Biochemist: The target is a bacterial thioesterase: MNYGGHLGNDAVLSLVHEARVRLFARHGWTELDVGGPGILMVDAAVVYRAEGAWGMTLRVDVAVADLGSRGCDLLYRLSDAASGKEIARAKTGIVFFDYAARRVVHVPDAFRSAFDVP
The starting binder is a nanobody, numbered sequentially: QVQLQESGGGLVQAGGSLRLSCAASGGTSSLYSMAWFRQAPGKAREFAAGITLRDGTTDYEDSVKGRFTISRDNAKNTMYLQMNSLKPEDTAVYYCAAGPWISEGGLPRESDYDYWGKGTQVTVSS

Backbone model:
Amino acid sequence: MNYGGHLGNDAVLSLVHEARVRLFARHGWTELDVGGPGILMVDAAVVYRAEGAWGMTLRVDVAVADLGSRGCDLLYRLSDAASGKEIARAKTGIVFFDYAARRVVHVPDAFRSAFDVP
Amino acid sequence: QVQLQESGGGLVQAGGSLRLSCAASGGTSSLYSMAWFRQAPGKAREFAAGITLRDGTTDYEDSVKGRFTISRDNAKNTMYLQMNSLKPEDTAVYYCAAGPWISEGGLPRESDYDYWGKGTQVTVSS
């Protein structure tokens, strides 16, 4: 990911959204269909460690944390692709959601199988 | 806090073998991947071998491919590096590394790992 200029909250949330979409796409998912249900974001937080530099290419790494019965946290680390220097961290809390039934549902088996460590 | 403890380093003659171990403790359920890095005298610490814990996928730096084998014993939370056909240029401090991050593309970098052991010396004499 390439970013030129100062890193604001809107830019961070856009970058983490793109990282999340790409992670889901590697498993054949979208945010609306993770083996059936979609996801719903329930909170977000951002912590800045350093300013982004002009012309910096950012790398966004994702971790799955606190996987429960109905959701988890997604953790994000934004770093300079060239140097590896950490620029920011972010978190989005998610729940799995049936948009047709308009209710929170259990974490799909496919999601649990992909990220739950044996 | 995840803690990593290496063992198995030592002095070995060229052509010999060593097996390094890395025992992980404390919050290990959050880990996604583990790796071995090495630092030769006067050089930067560089990736040697890595493993994704969920599916066992491995990756190797070119100079060790075919000679080193990384593996994990999930029951003991222990990662191993079997090093065969050792050469003097394999002399280095070997570090165990681990982290929760799911990264895209390329060889793993030092910055991809949150947790590090203190290292174990491997010396290969001619």
């Amino acid at each position: 990911m390439n970013y030129g200029g100062h890193l604001g909250n809107d830019a961070v949330l856009s970058l983490v959204h793109e990282a999340r979409v790409r992670l889901f796409a590697r498993h054949g998912w979208t945010e609306l269909d993770v083996g059936g249900p979609g996801i719903l974001m329930v909170d977000a937080a951002v912590v800045y460690r350093a300013e982004g530099a002009w012309g910096m290419t950012l790398r966004v790494d994702v971790a799955v944390a606190d996987l429960g019965s109905r959701g988890c946290d997604l953790l994000y680390r934004l770093s300079d692709a060239a140097s590896g220097k950490e620029i920011a961290r972010a978190k989005t809390g998610i729940v799995f959601f049936d948009y047709a039934a308009r209710r929170v549902v259990h974490v799909p088996d496919a999601f649990r199988s992909a990220f739950d460590v044996p | 806090q995840v803690q990593l403890q290496e063992s198995g380093g030592g002095l070995v003659q060229a052509g010999g073998s060593l097996r390094l171990s890395c025992a992980a403790s404390g919050g290990t359920s959050s880990l996604y991947s583990m790796a071995w890095f090495r630092q030769a005298p006067g050089k930067a610490r560089e990736f040697a071998a890595g493993i994704t814990l969920r599916d066992g996928t491995t990756d190797y730096e070119d100079s060790v491919k075919g000679r080193f084998t990384i593996s994990r014993d999930n029951a003991k939370n222990t990662m191993y590096l079997q090093m065969n056909s050792l050469k003097p240029e394999d002399t280095a401090v070997y570090y165990c590394a681990a982290g929760p991050w799911i990264s895209e593309g390329g060889l793993p970098r030092e910055s991809d790992y949150d947790y590090w052991g203190k290292g174990t010396q491997v010396t290969v004499s001619s």

Structural biologist: All structures and effects here come from computation, not measurement, and may not reflect real binding.

Biochemist: The first step changes binder leucine 31 to histidine and arginine 54 to lysine. Claim: this variant binds better. Agree or disagree?

Structural biologist: Disagree; it is predicted to bind worse. In CDR1, His31 gains packing on target Phe115 and Val117, but in CDR2, Lys54 loses arginine's hydrogen bond to the target's Asp116 backbone. Neither edit can be blamed alone, and the starting sequence remains the working design.

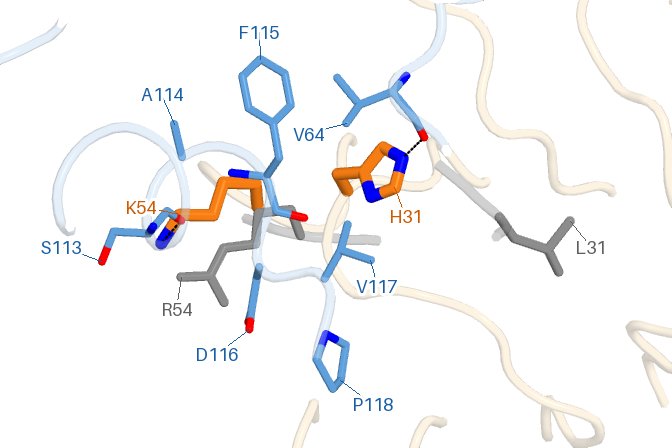
Arginine 54 to lysine and leucine 31 to histidine near target Phe115, Asp116 and Val117, with old side chains gray, new ones orange and target residues blue. Only one of the repeated predictions is pictured each time, with dashes for its possible hydrogen bonds; some don't hold up in repeat predictions, and the text doesn't count them.

Biochemist: In which direction does tryptophan 101 to tyrosine push binding?

Structural biologist: Downward, in the prediction. This CDR3 tryptophan lies across the target's strands, on Asp61 to Ala63, Leu75 to Arg77, and Arg89. Tyrosine keeps those neighbours and hydrogen-bonds to Arg89, but its smaller ring probably covers them less well. Binder Asp114 also loses its salt bridge to target Arg77.

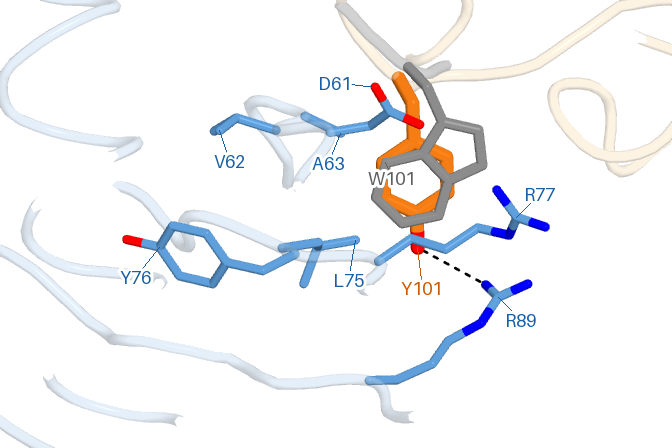
Tryptophan 101 to tyrosine beside target Asp61, Ala63, Leu75, Arg77 and Arg89.

Biochemist: How do leucine 31 to phenylalanine, glutamate 104 to leucine and aspartate 112 to glycine look together?

Structural biologist: Unremarkable, with predicted binding about unchanged. Phe31 only grazes target Val117, as leucine does. In CDR3, Leu104 trades a salt bridge with target Arg22 for packing on Ala19, Arg22 and Leu23, while Gly112 gives up bridges to Arg59 and Arg77. Gains and losses may cancel, and the working design stays.

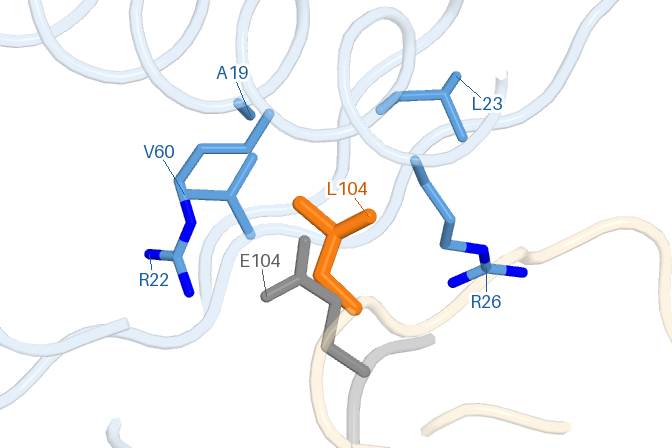
Glutamate 104 to leucine beside target Ala19, Arg22 and Leu23.

Biochemist: Claim: serine 30 to lysine, arginine 54 to histidine and glycine 99 to serine make a better binder. Agree?

Structural biologist: Agreed, it is predicted to bind better, and becomes the working design. The pose shifts. Where CDR1's Ser30 has no stable contact, lysine forms a salt bridge with target Asp116, packs on Val64 and Leu67, and pairs backbones with Val64. His54 loses arginine's hydrogen bond, and Ser99 makes no lasting contact. Lys30 looks influential, but the edits come together.

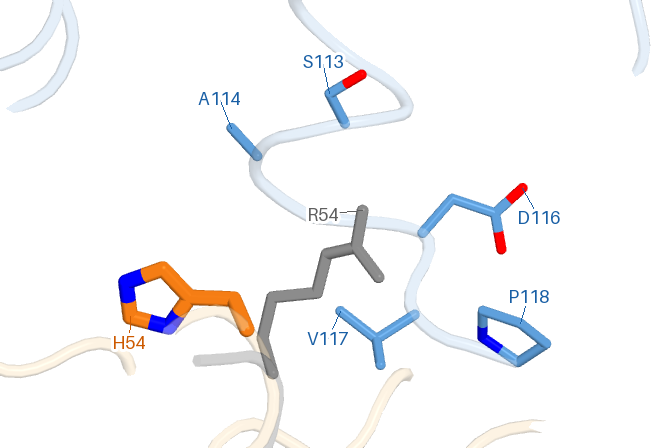
Arginine 54 to histidine near target Ala114, Asp116 and Val117.

Biochemist: Which way does aspartate 112 to valine move binding?

Structural biologist: Down, by the prediction. Aspartate bridges target Arg59 and Arg77, whereas valine manages only a backbone hydrogen bond to Arg77. An acid seems to suit this basic patch, although the earlier glycine variant holds level, perhaps helped by its accompanying edits.

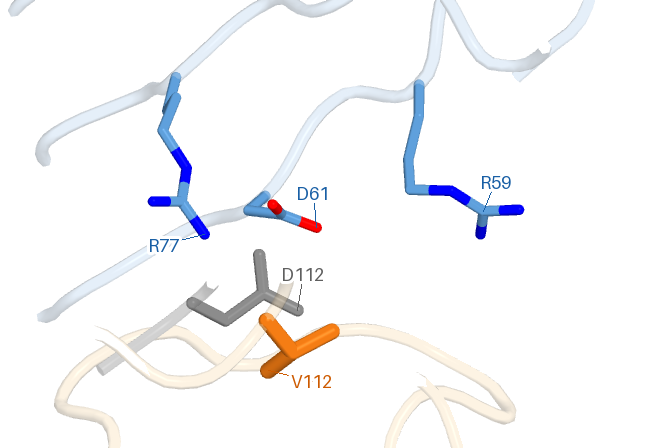
Aspartate 112 to valine near target Arg59, Asp61 and Arg77.

Biochemist: How does isoleucine 102 to tryptophan look?

Structural biologist: Poor; predicted binding deteriorates. This CDR3 isoleucine nestles among target Leu23, Val62 and Phe115. Tryptophan keeps the backbone hydrogen bond to Val62 but swaps Phe115 for Arg22. The pose shifts and binder Lys30 leaves target Val64, suggesting the ring is too bulky.

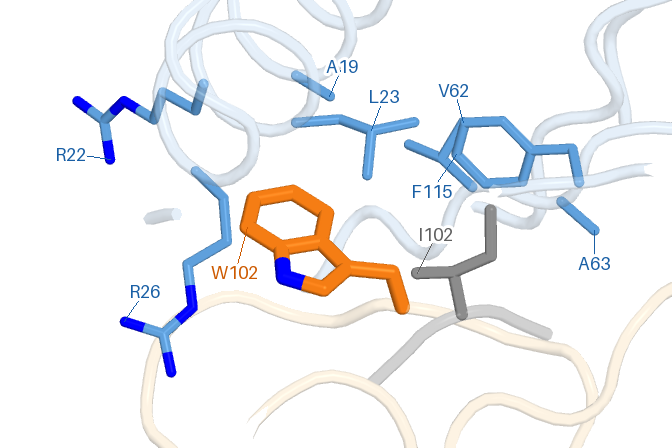
Isoleucine 102 to tryptophan among target Arg22, Leu23, Val62 and Phe115.

Biochemist: Claim: threonine 52 to serine improves on the working design. Agree or disagree?

Structural biologist: Agree, binding is predicted to improve, and we carry it forward. In CDR2, threonine has no stable contact and serine just brushes target Arg26, which explains little. Losing the methyl may permit the accompanying shift in pose: binder Lys30 gives up its backbone bond to target Val64 for one to the Val117 backbone, and binder Tyr32 settles against Val64.

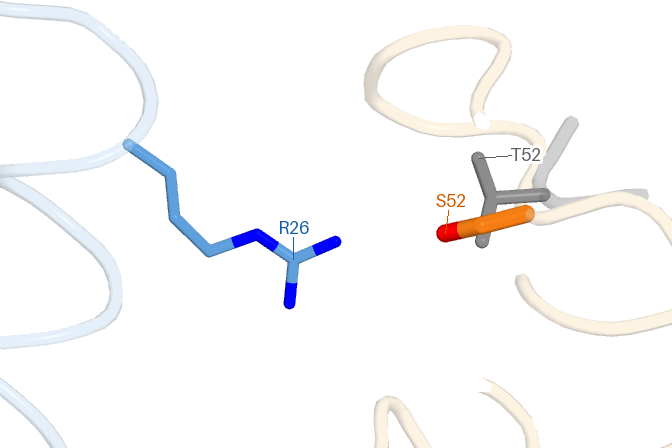
Threonine 52 to serine near target Arg26, with the old binder laid onto the new pose.

Biochemist: Where do aspartate 55 to isoleucine, serine 103 to tyrosine and arginine 109 to serine push binding?

Structural biologist: Sharply downward, in the prediction. CDR2's Asp55 loses its salt bridge to Arg26 on the target's helix. In CDR3, Tyr103 trades a backbone hydrogen bond with Arg26 for packing on Asp61, and Ser109 abandons arginine's contacts with Arg59 and the Ala81 backbone. This step cannot apportion the damage.

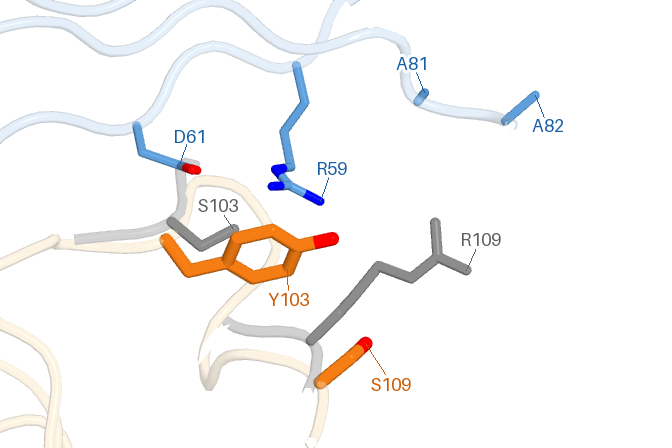
Serine 103 to tyrosine and arginine 109 to serine near target Arg59, Asp61 and Ala81.

Biochemist: How does aspartate 55 to glutamate look?

Structural biologist: Very poor; predicted binding falls steeply. Glutamate still bridges target Arg26, but binder His54 loses its hydrogen bond to that arginine and binder Ile102 leaves target Leu23. The extra methylene may upset the local geometry, so charge alone seems insufficient.

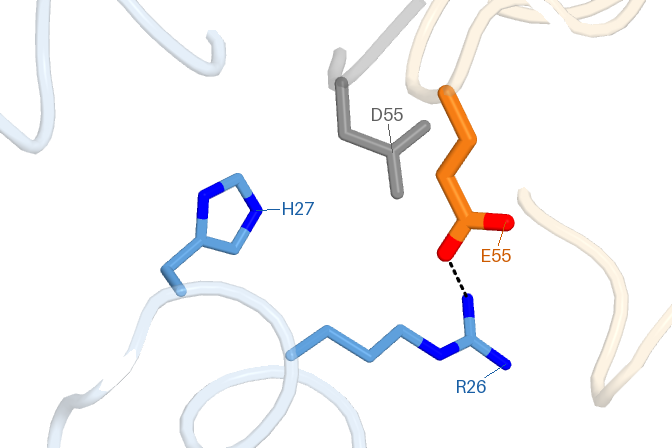
Aspartate 55 to glutamate beside target Arg26 and His27.

Biochemist: Claim: leucine 31 to tyrosine gives a better binder. Agree?

Structural biologist: Disagree; the prediction is about equal, so leucine stays. It skims target Val117, while tyrosine rests on Pro118. This looks like a peripheral position where extra contact buys little.

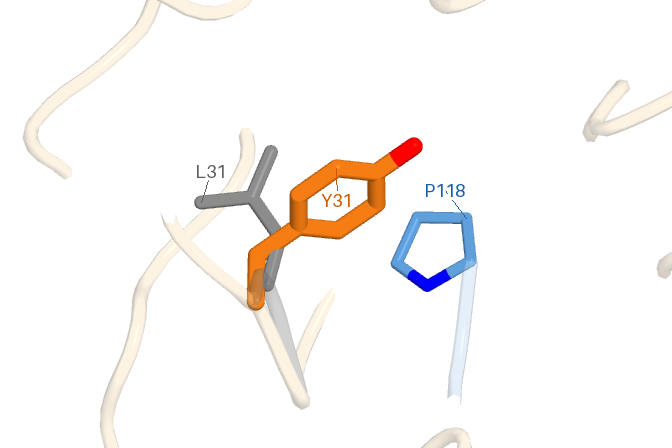
Leucine 31 to tyrosine beside target Pro118.

Biochemist: In which direction do lysine 30 to isoleucine, proline 100 to phenylalanine and serine 103 to tyrosine take binding?

Structural biologist: Far downward, in the prediction, and the binder's placement is too uncertain to describe new contacts. The edits remove the lysine that holds target Asp116 and Val117, a CDR3 proline lightly touching Val62 and Ala63, and a serine whose backbone bonds to Arg26. Any of them could matter.

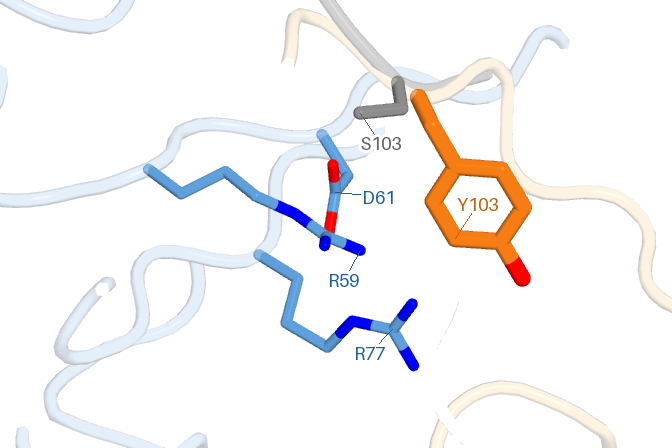
Serine 103 to tyrosine near target Arg59, Asp61 and Arg77.

Biochemist: How do serine 103 to lysine and glutamate 104 to glycine look?

Structural biologist: Promising: predicted binding improves, and both enter the working design. The old bonds to target Arg26 and Arg22 go. Instead, Lys103 packs on Arg59, despite the positive charges there and on Arg77, while the backbones of binder Gly104 and Gly105 hydrogen-bond to target Asp61 and Arg59, respectively. Glycine's flexibility may let the loop settle onto the strand, though neither edit is isolated.

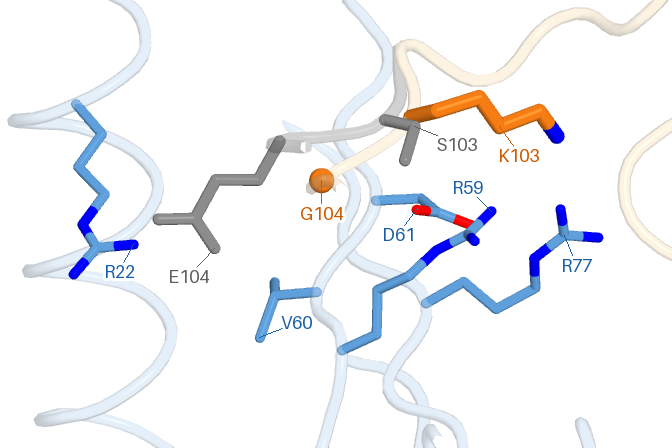
Serine 103 to lysine and glutamate 104 to glycine near target Arg22, Arg59, Asp61 and Arg77.

Biochemist: Claim: aspartate 114 to asparagine makes a better binder. Agree or disagree?

Structural biologist: Disagree; it is predicted to bind far worse. This CDR3 aspartate forms a salt bridge with target Arg77, which asparagine scarcely touches. Contacts in the other two loops also disappear. Since the side chains are similar in size, the charge is probably what matters.

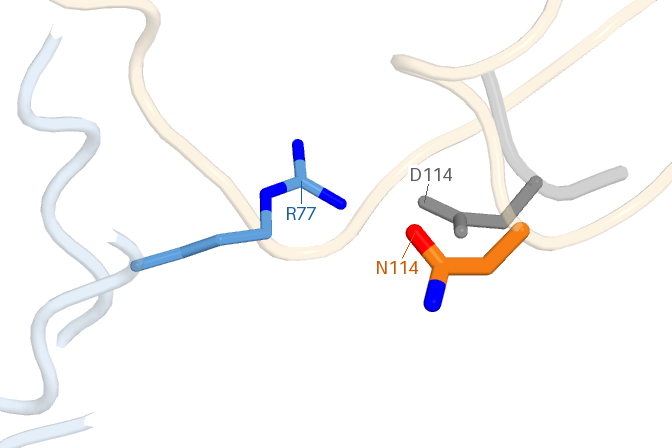
Aspartate 114 to asparagine beside target Arg77.

Biochemist: Which way do lysine 30 to leucine and isoleucine 102 to phenylalanine push binding?

Structural biologist: Steeply down, as computed. Leu30 loses the hold on target Asp116 and Val117. Phe102 keeps the backbone bond to Val62 but packs toward Arg22 and Arg26 instead of Val62 and Phe115, somewhat like tryptophan. Binder Tyr32 also leaves target Ala63 and Val64. Either edit could be responsible.

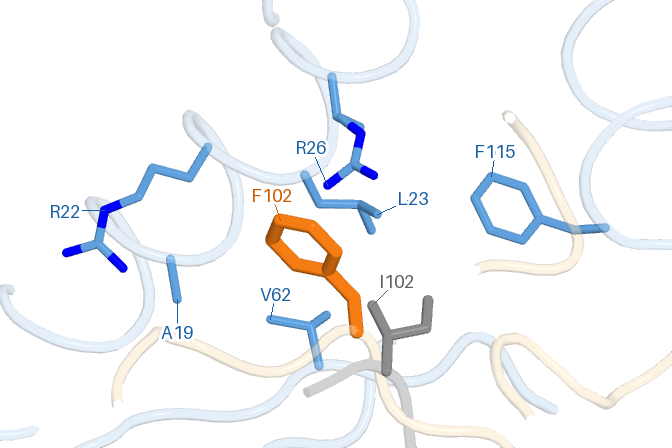
Isoleucine 102 to phenylalanine among target Arg22, Leu23, Arg26, Val62 and Phe115.

Biochemist: How does lysine 30 to leucine look alone?

Structural biologist: Very poor; predicted binding drops sharply even without the phenylalanine. Leucine packs on target Val64, Ala65, Leu67, Phe115 and Asp116, but loses the Asp116 salt bridge and the hydrogen bond to the Val117 backbone. Binder Tyr32 again loses contacts. Hydrophobic packing apparently cannot replace lysine's polar anchoring.

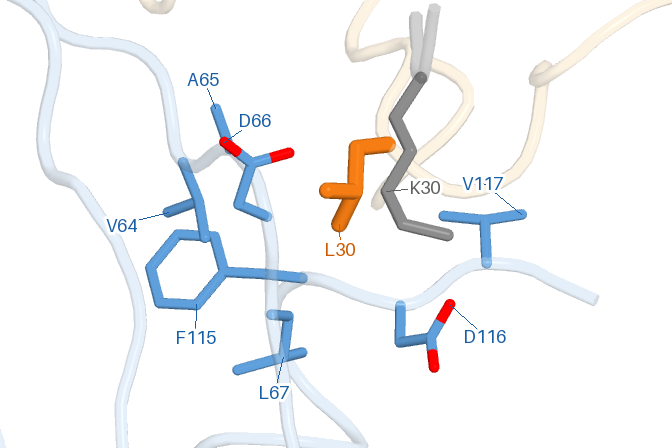
Lysine 30 to leucine near target Val64, Leu67, Phe115, Asp116 and Val117.

Biochemist: Claim: aspartate 55 to isoleucine, by itself, betters the working design. Agree?

Structural biologist: Disagree; the prediction is far worse. Isoleucine only grazes target Arg26 and His27, so the salt bridge goes, and binder His54 loses its contacts with Leu23 and Arg26. Taken with the glutamate result, this suggests the position needs both negative charge and short reach.

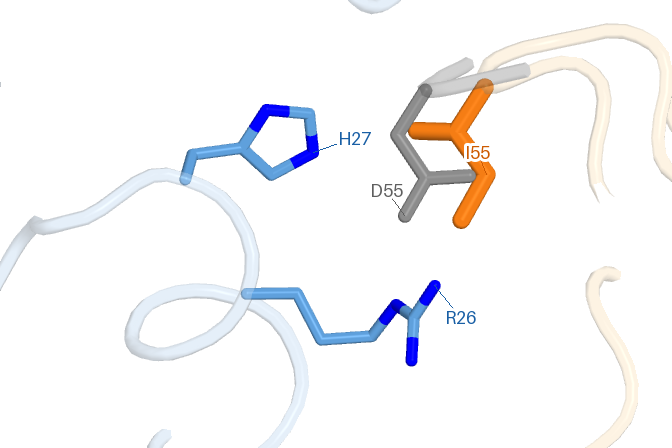
Aspartate 55 to isoleucine beside target Arg26 and His27.

Biochemist: Which design comes out best overall?

Structural biologist: The one carrying Lys30, Ser52, His54, Ser99, Lys103 and Gly104. It is predicted to bind far better than the start, with a confidently modelled interface: QVQLQESGGGLVQAGGSLRLSCAASGGTSKLYSMAWFRQAPGKAREFAAGISLHDGTTDYEDSVKGRFTISRDNAKNTMYLQMNSLKPEDTAVYYCAASPWIKGGGLPRESDYDYWGKGTQVTVSS

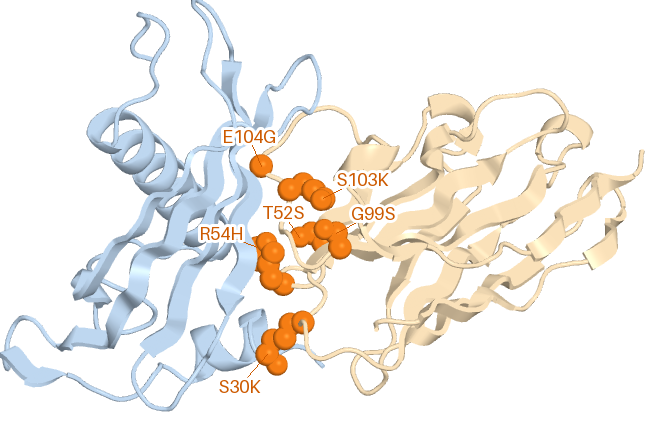
The whole final complex, with the target pale blue, the binder pale orange and side chains that differ from the start as orange spheres.

Biochemist: So what does this target want from a binder?

Structural biologist: The predictions favor a hydrophobic centre in CDR3: tryptophan's broad ring at 101 across the target's strands, and a compact isoleucine at 102 among target Leu23, Val62 and Phe115, pairing backbones with Val62.

Around it they favor well-placed charges: binder Lys30 for target Asp116, Asp55 for Arg26, Asp114 for Arg77, and probably Asp112 for Arg59. In the best model, binder Tyr32 lies against target Ala63, Val64, Phe115 and Val117, while binder Ser52 and His54 both hydrogen-bond to target Arg26. Lys103 and Gly104 are favored as a pair, and position 31 appears fairly tolerant.

The predictions argue against a smaller ring at 101, bulky aromatics at 102, hydrophobic replacements at 30 or 55, and valine at 112. Even the conservative-looking glutamate at 55 and asparagine at 114 are disfavored.